Interviewer: What is the target, and where does the binder sit?

Designer: It is putative cysteine-rich repeat secretory protein 14 (CRRSP14) from Arabidopsis thaliana. The binder, a nanobody, sits against a mostly helical patch. Every structure we discuss is a computed model, and every outcome is a prediction drawn from those models, not a measurement.

Interviewer: The target sequence is: LNMNNPYLYHKCSANQGEYKLGSLYKKSLDSGIQQLSKDNEVFRGGFVYMDHTDPNGTLRVYITFQCRGDIYGSHCRSCFATARAELFKRCPRDKAAIIWYDQCFLEFSSISTGGKINYDDNICIDTARARPNAKTHTGDDSVLEFLRLFENLTNIAVTKRNNFVKDVEKPALYAAGEKRFGNKKIYVMVQCTHDLTPRACVECVNHNVRQFQDCYEDKPVGLKKGARVLGRSCNFRFERYPFVNAKTSPNYLKF

The starting nanobody is: QVQLQESGGGLVQAGGSLRLSCTTSGFTFSYYAFSWFRQAPGEEREFVGAISWSGENTDYADSVKGRFTISRDNAKNTFYLQMNSLKTEDTAVYYCAADRSYWFMYESSFYDYWGQGTQVTVSS

With each chain numbered sequentially, how do they meet?

Designer: The binder's CDR2 loop gathers around target E151 and reaches target R199. Its CDR3 loop lies across two helical stretches, one bearing target E151, T154 and N155, the other E203, N206 and R210. Each round compares a mutation with the best design so far, the incumbent.

Interviewer: What happens with N57Q, in CDR2?

Designer: Predicted affinity falls sharply. Binder N57 hydrogen-bonds to target E151, and with glutamine there is no reliable model of the complex. The amide survives but sits one carbon farther out, so reach may matter here.

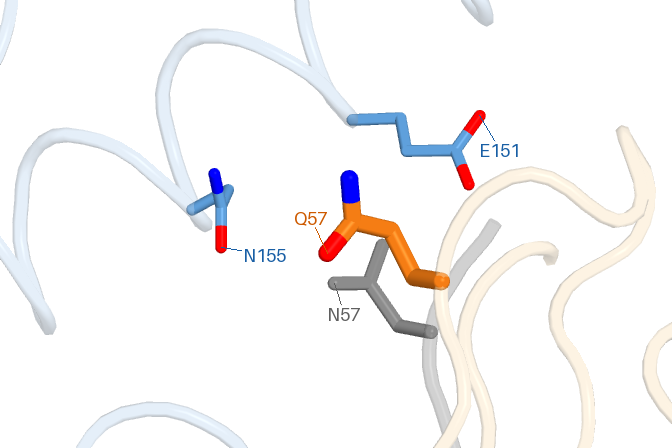
Binder mutation N57Q beside target E151 and N155, with the old side chain gray, the new one orange and target residues blue. Only one of the repeated predictions is pictured each time, with dashes for its possible hydrogen bonds; the discussion ignores those that don't recur across predictions.

Interviewer: And D99W, in CDR3?

Designer: A large predicted loss. Binder D99 forms a salt bridge with target R210 and a hydrogen bond with target N206. The variant cannot be placed with confidence. Tryptophan removes the negative charge and adds much bulk, and either could be responsible.

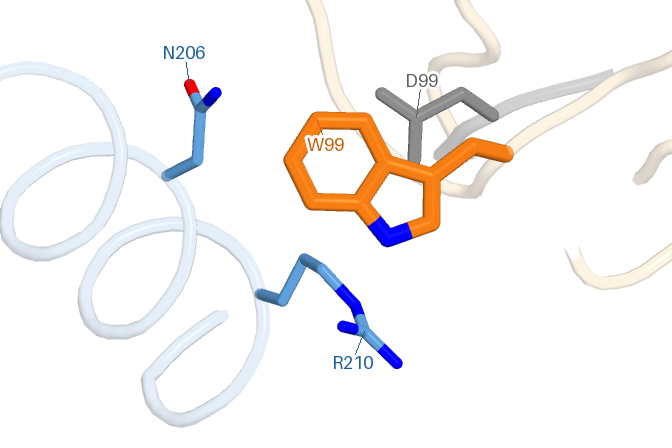
D99W near target N206 and R210, with the old binder laid onto the new pose.

Interviewer: How does F110Q, further along CDR3, fare?

Designer: It is expected to be a much weaker binder. The ring of binder F110 rests against target Y119, whereas the glutamine variant has no dependable fit. Presumably a smaller, neutral amide offers too little in exchange for that packing.

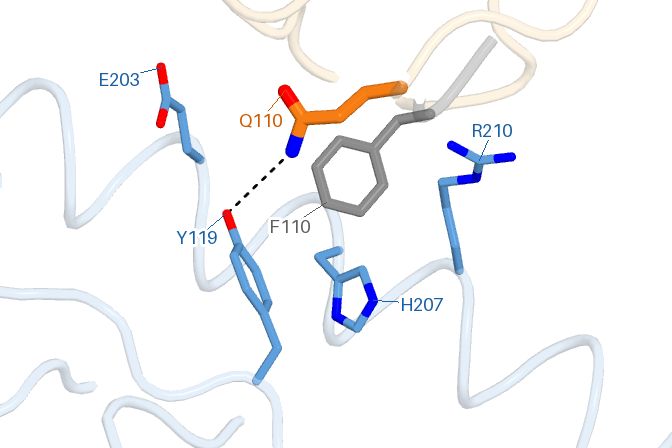
F110Q among target Y119, E203, H207 and R210.

Interviewer: What about S52N, in CDR2?

Designer: Predicted affinity drops steeply, and the starting design remains the incumbent. Binder S52 hydrogen-bonds to target E151, as do binder W53, S54 and N57. Asparagine may be too large for that cluster, though its model is too uncertain to show this.

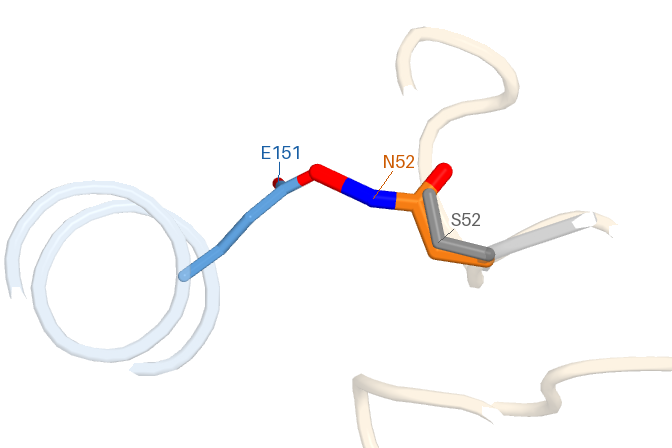
S52N next to target E151.

Interviewer: What does F110R do?

Designer: It gives a predicted gain and becomes the incumbent. Arginine keeps the packing against target Y119 and adds a hydrogen bond to target H207. Its length and flat, charged tip probably let it both pack and reach a polar partner, which the shorter glutamine may not manage.

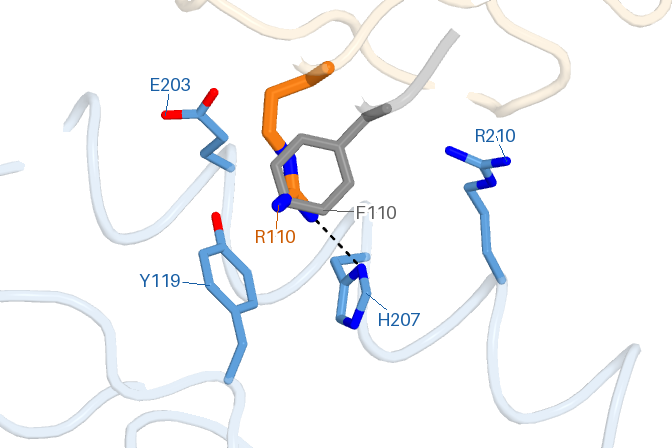
F110R with target Y119, E203, H207 and R210.

Interviewer: With R110 in place, what comes of W103H, in CDR3?

Designer: The predicted loss is large. Binder W103 spans both helical stretches, touching target E151, T154, N155, V202 and N206, with a backbone hydrogen bond to N206. The histidine variant yields no trustworthy arrangement. Its smaller ring may fill that space poorly.

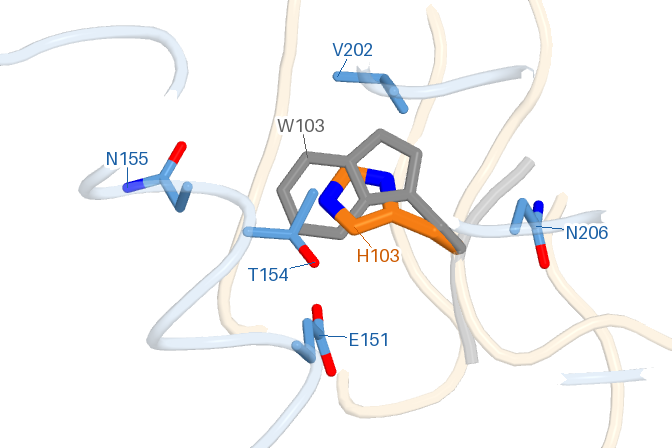
W103H amid target E151, T154, N155, V202 and N206.

Interviewer: And N57I?

Designer: Predicted affinity falls a long way. Isoleucine's side chain cannot replace the hydrogen bond from binder N57 to target E151, and the binder's placement becomes uncertain. Taken with glutamine, this suggests the position needs both a polar group and a particular length.

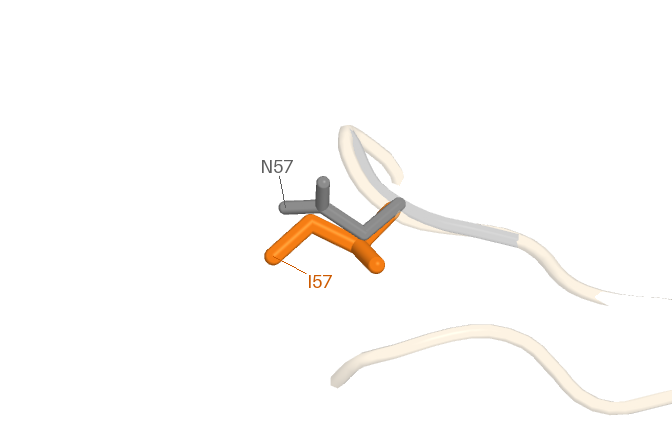
N57I, with the old binder superimposed on the new pose and no target residue near enough to draw.

Interviewer: How does W103V compare with the incumbent?

Designer: It is expected to be a weaker binder. Of tryptophan's target partners, valine touches only N206. Nearby, binder S101 loses its hydrogen bond to target N206, and binder Y102 loses contact with target F150 and E151. Binder Y31, in CDR1, picks up target H137 and G139, but that apparently does not repay the lost central packing.

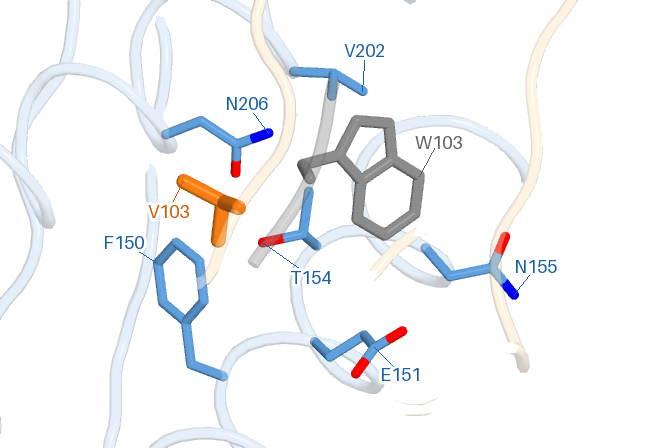
W103V with target F150, E151, T154, N155, V202 and N206.

Interviewer: And W103Y?

Designer: Predicted affinity rises slightly, so Y103 joins R110 in the incumbent. Tyrosine still lies against target E151, T154, N155 and V202, and it hydrogen-bonds to N155. It gives up target N206, but binder F104 regains a backbone hydrogen bond there. Binder N57 also meets target N155, and binder Y106 meets target V202. A large ring with a polar tip seems to suit this partly polar surface.

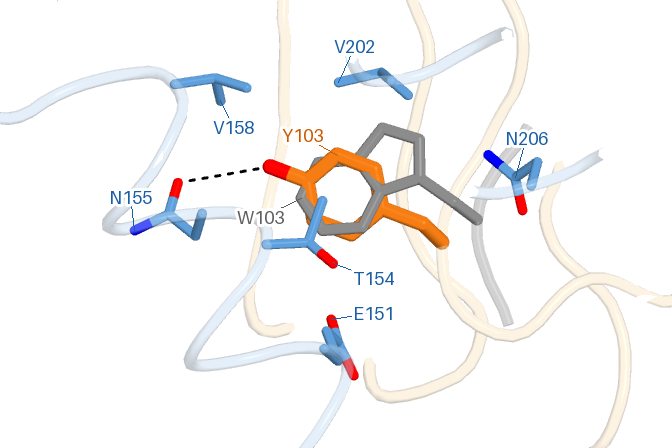
W103Y against target E151, T154, N155, V158, V202 and N206.

Interviewer: What is the outcome for M105W, also in CDR3?

Designer: A large predicted gain, and the mutation is carried forward. Methionine contacts target E203 and N206; tryptophan keeps both and extends to H207. The broad, rigid ring plausibly covers more of the helix. The gain comes even though binder E107 now sits close to target E203, which is also negative.

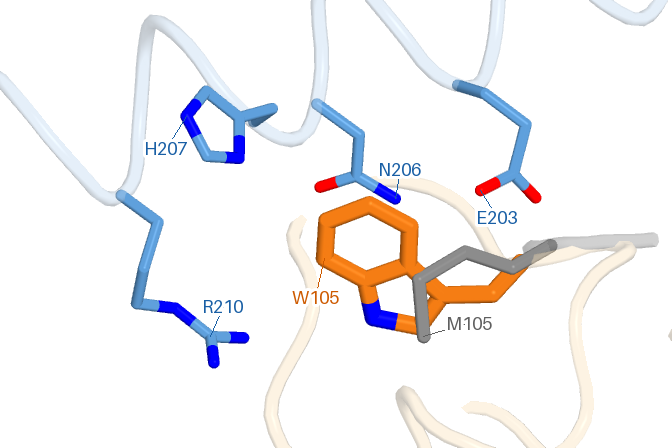
M105W alongside target E203, N206, H207 and R210.

Interviewer: On that background, what about Y103T?

Designer: This should be a far weaker binder, by the prediction. Threonine touches target N206 and makes a backbone hydrogen bond to it, but leaves target E151, T154, N155 and V202. Binder Y102 trades its E151 contact and T154 hydrogen bond for target L147, Q213 and V221, and binder S101 loses its bond to N206. As with valine, a short side chain seems to unsettle its neighbours.

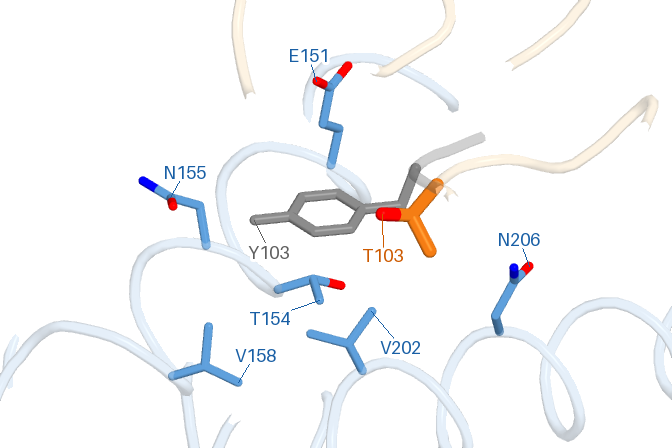
Y103T with target E151, T154, N155, V158, V202 and N206.

Interviewer: How does the round with E107H, in CDR3, go?

Designer: It brings a slight predicted loss, so E107 stays. Histidine keeps the packing and backbone hydrogen bond with target E203, removes the like-charge pairing and adds another hydrogen bond to E203. Elsewhere, binder Y102 gains target L147 while binder Y103 loses target N155. These mostly favorable-looking changes do not readily explain the result.

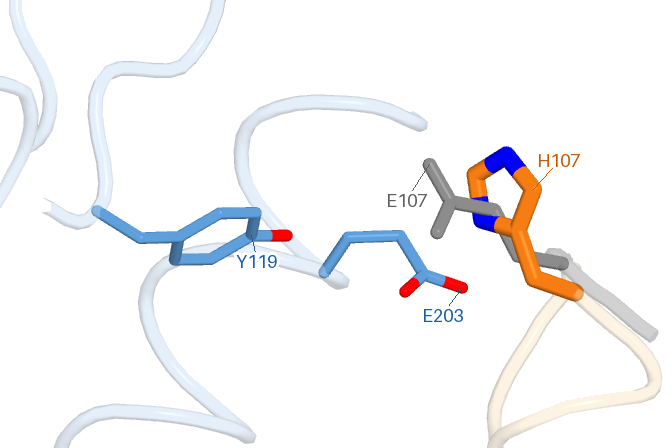
E107H near target Y119 and E203.

Interviewer: What does Y103H give?

Designer: Predicted affinity falls heavily. Histidine still meets target E151, T154 and V202, but not N155. Binder S101 again loses its bond to target N206, and binder Y102 stops packing against target T154, although binder Y31 gains a hydrogen bond to target D140. Histidine fares badly in place of either larger ring, so aromatic character alone appears insufficient.

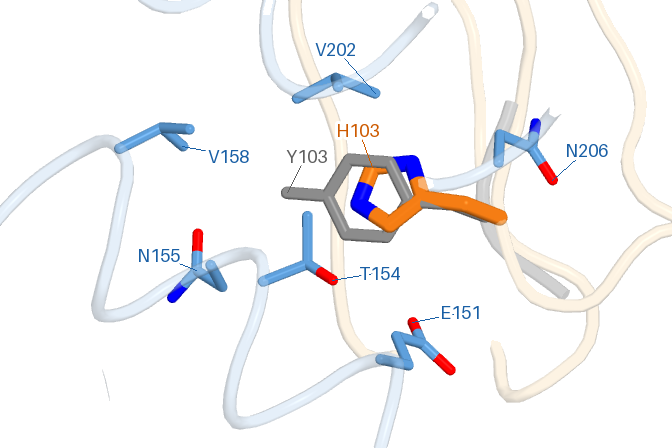
Y103H among target E151, T154, N155, V158, V202 and N206.

Interviewer: And W53E, in CDR2?

Designer: A large predicted loss leaves the incumbent unchanged. Binder W53 lies against target L144 and R148 and hydrogen-bonds to target E151. No convincing complex emerges with glutamate. It probably forfeits the packing while bringing a negative charge toward E151.

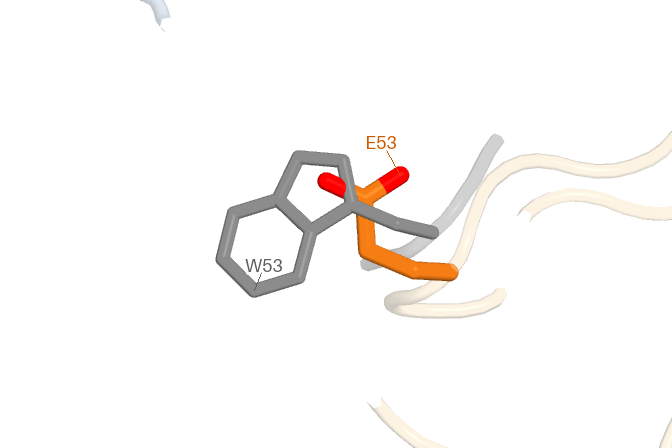
W53E, with the old binder overlaid on the new pose and no target residue close enough to draw.

Interviewer: Which design comes out best overall?

Designer: The one carrying W103Y+M105W+F110R. It is expected to be a much stronger binder than the start, and its interface is modelled with confidence.

Its sequence is: QVQLQESGGGLVQAGGSLRLSCTTSGFTFSYYAFSWFRQAPGEEREFVGAISWSGENTDYADSVKGRFTISRDNAKNTFYLQMNSLKTEDTAVYYCAADRSYYFWYESSRYDYWGQGTQVTVSS

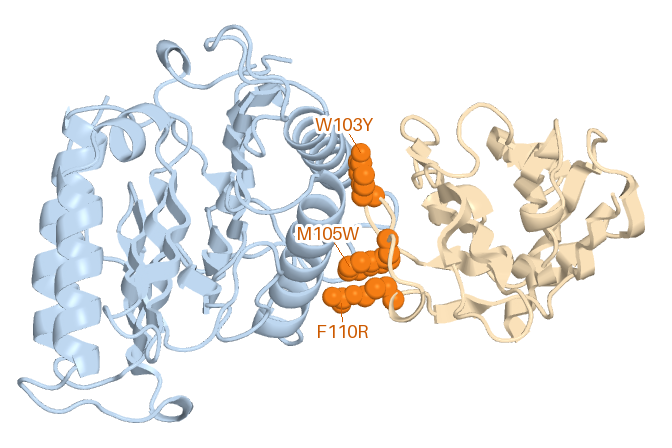
The whole final complex, with the target pale blue, the binder pale orange and the side chains of W103Y+M105W+F110R as orange spheres.

Interviewer: So what does this target want from a binder?

Designer: Around target E151, the predictions favor hydrogen-bond donors: compact ones at binder S52, S54 and N57, and W53, whose ring also covers target L144 and R148. Binder D99 and D59 supply acidic partners for target R210 and R199, although the roles of D59 and S54 rest on modelled contacts alone.

In CDR3 they favor large aromatic side chains across the helices: tyrosine at 103, narrowly ahead of tryptophan, and tryptophan at 105, flanked by the unvaried Y102 and Y106. At 110 they favor arginine, which in the final model hydrogen-bonds to target Y119 and H207 and forms a salt bridge with target E203.

They disfavor enlarging binder S52, making N57 longer or nonpolar, putting an acid at 53, replacing D99 with a bulky ring, placing glutamine at 110, or shrinking 103 to histidine, valine or threonine.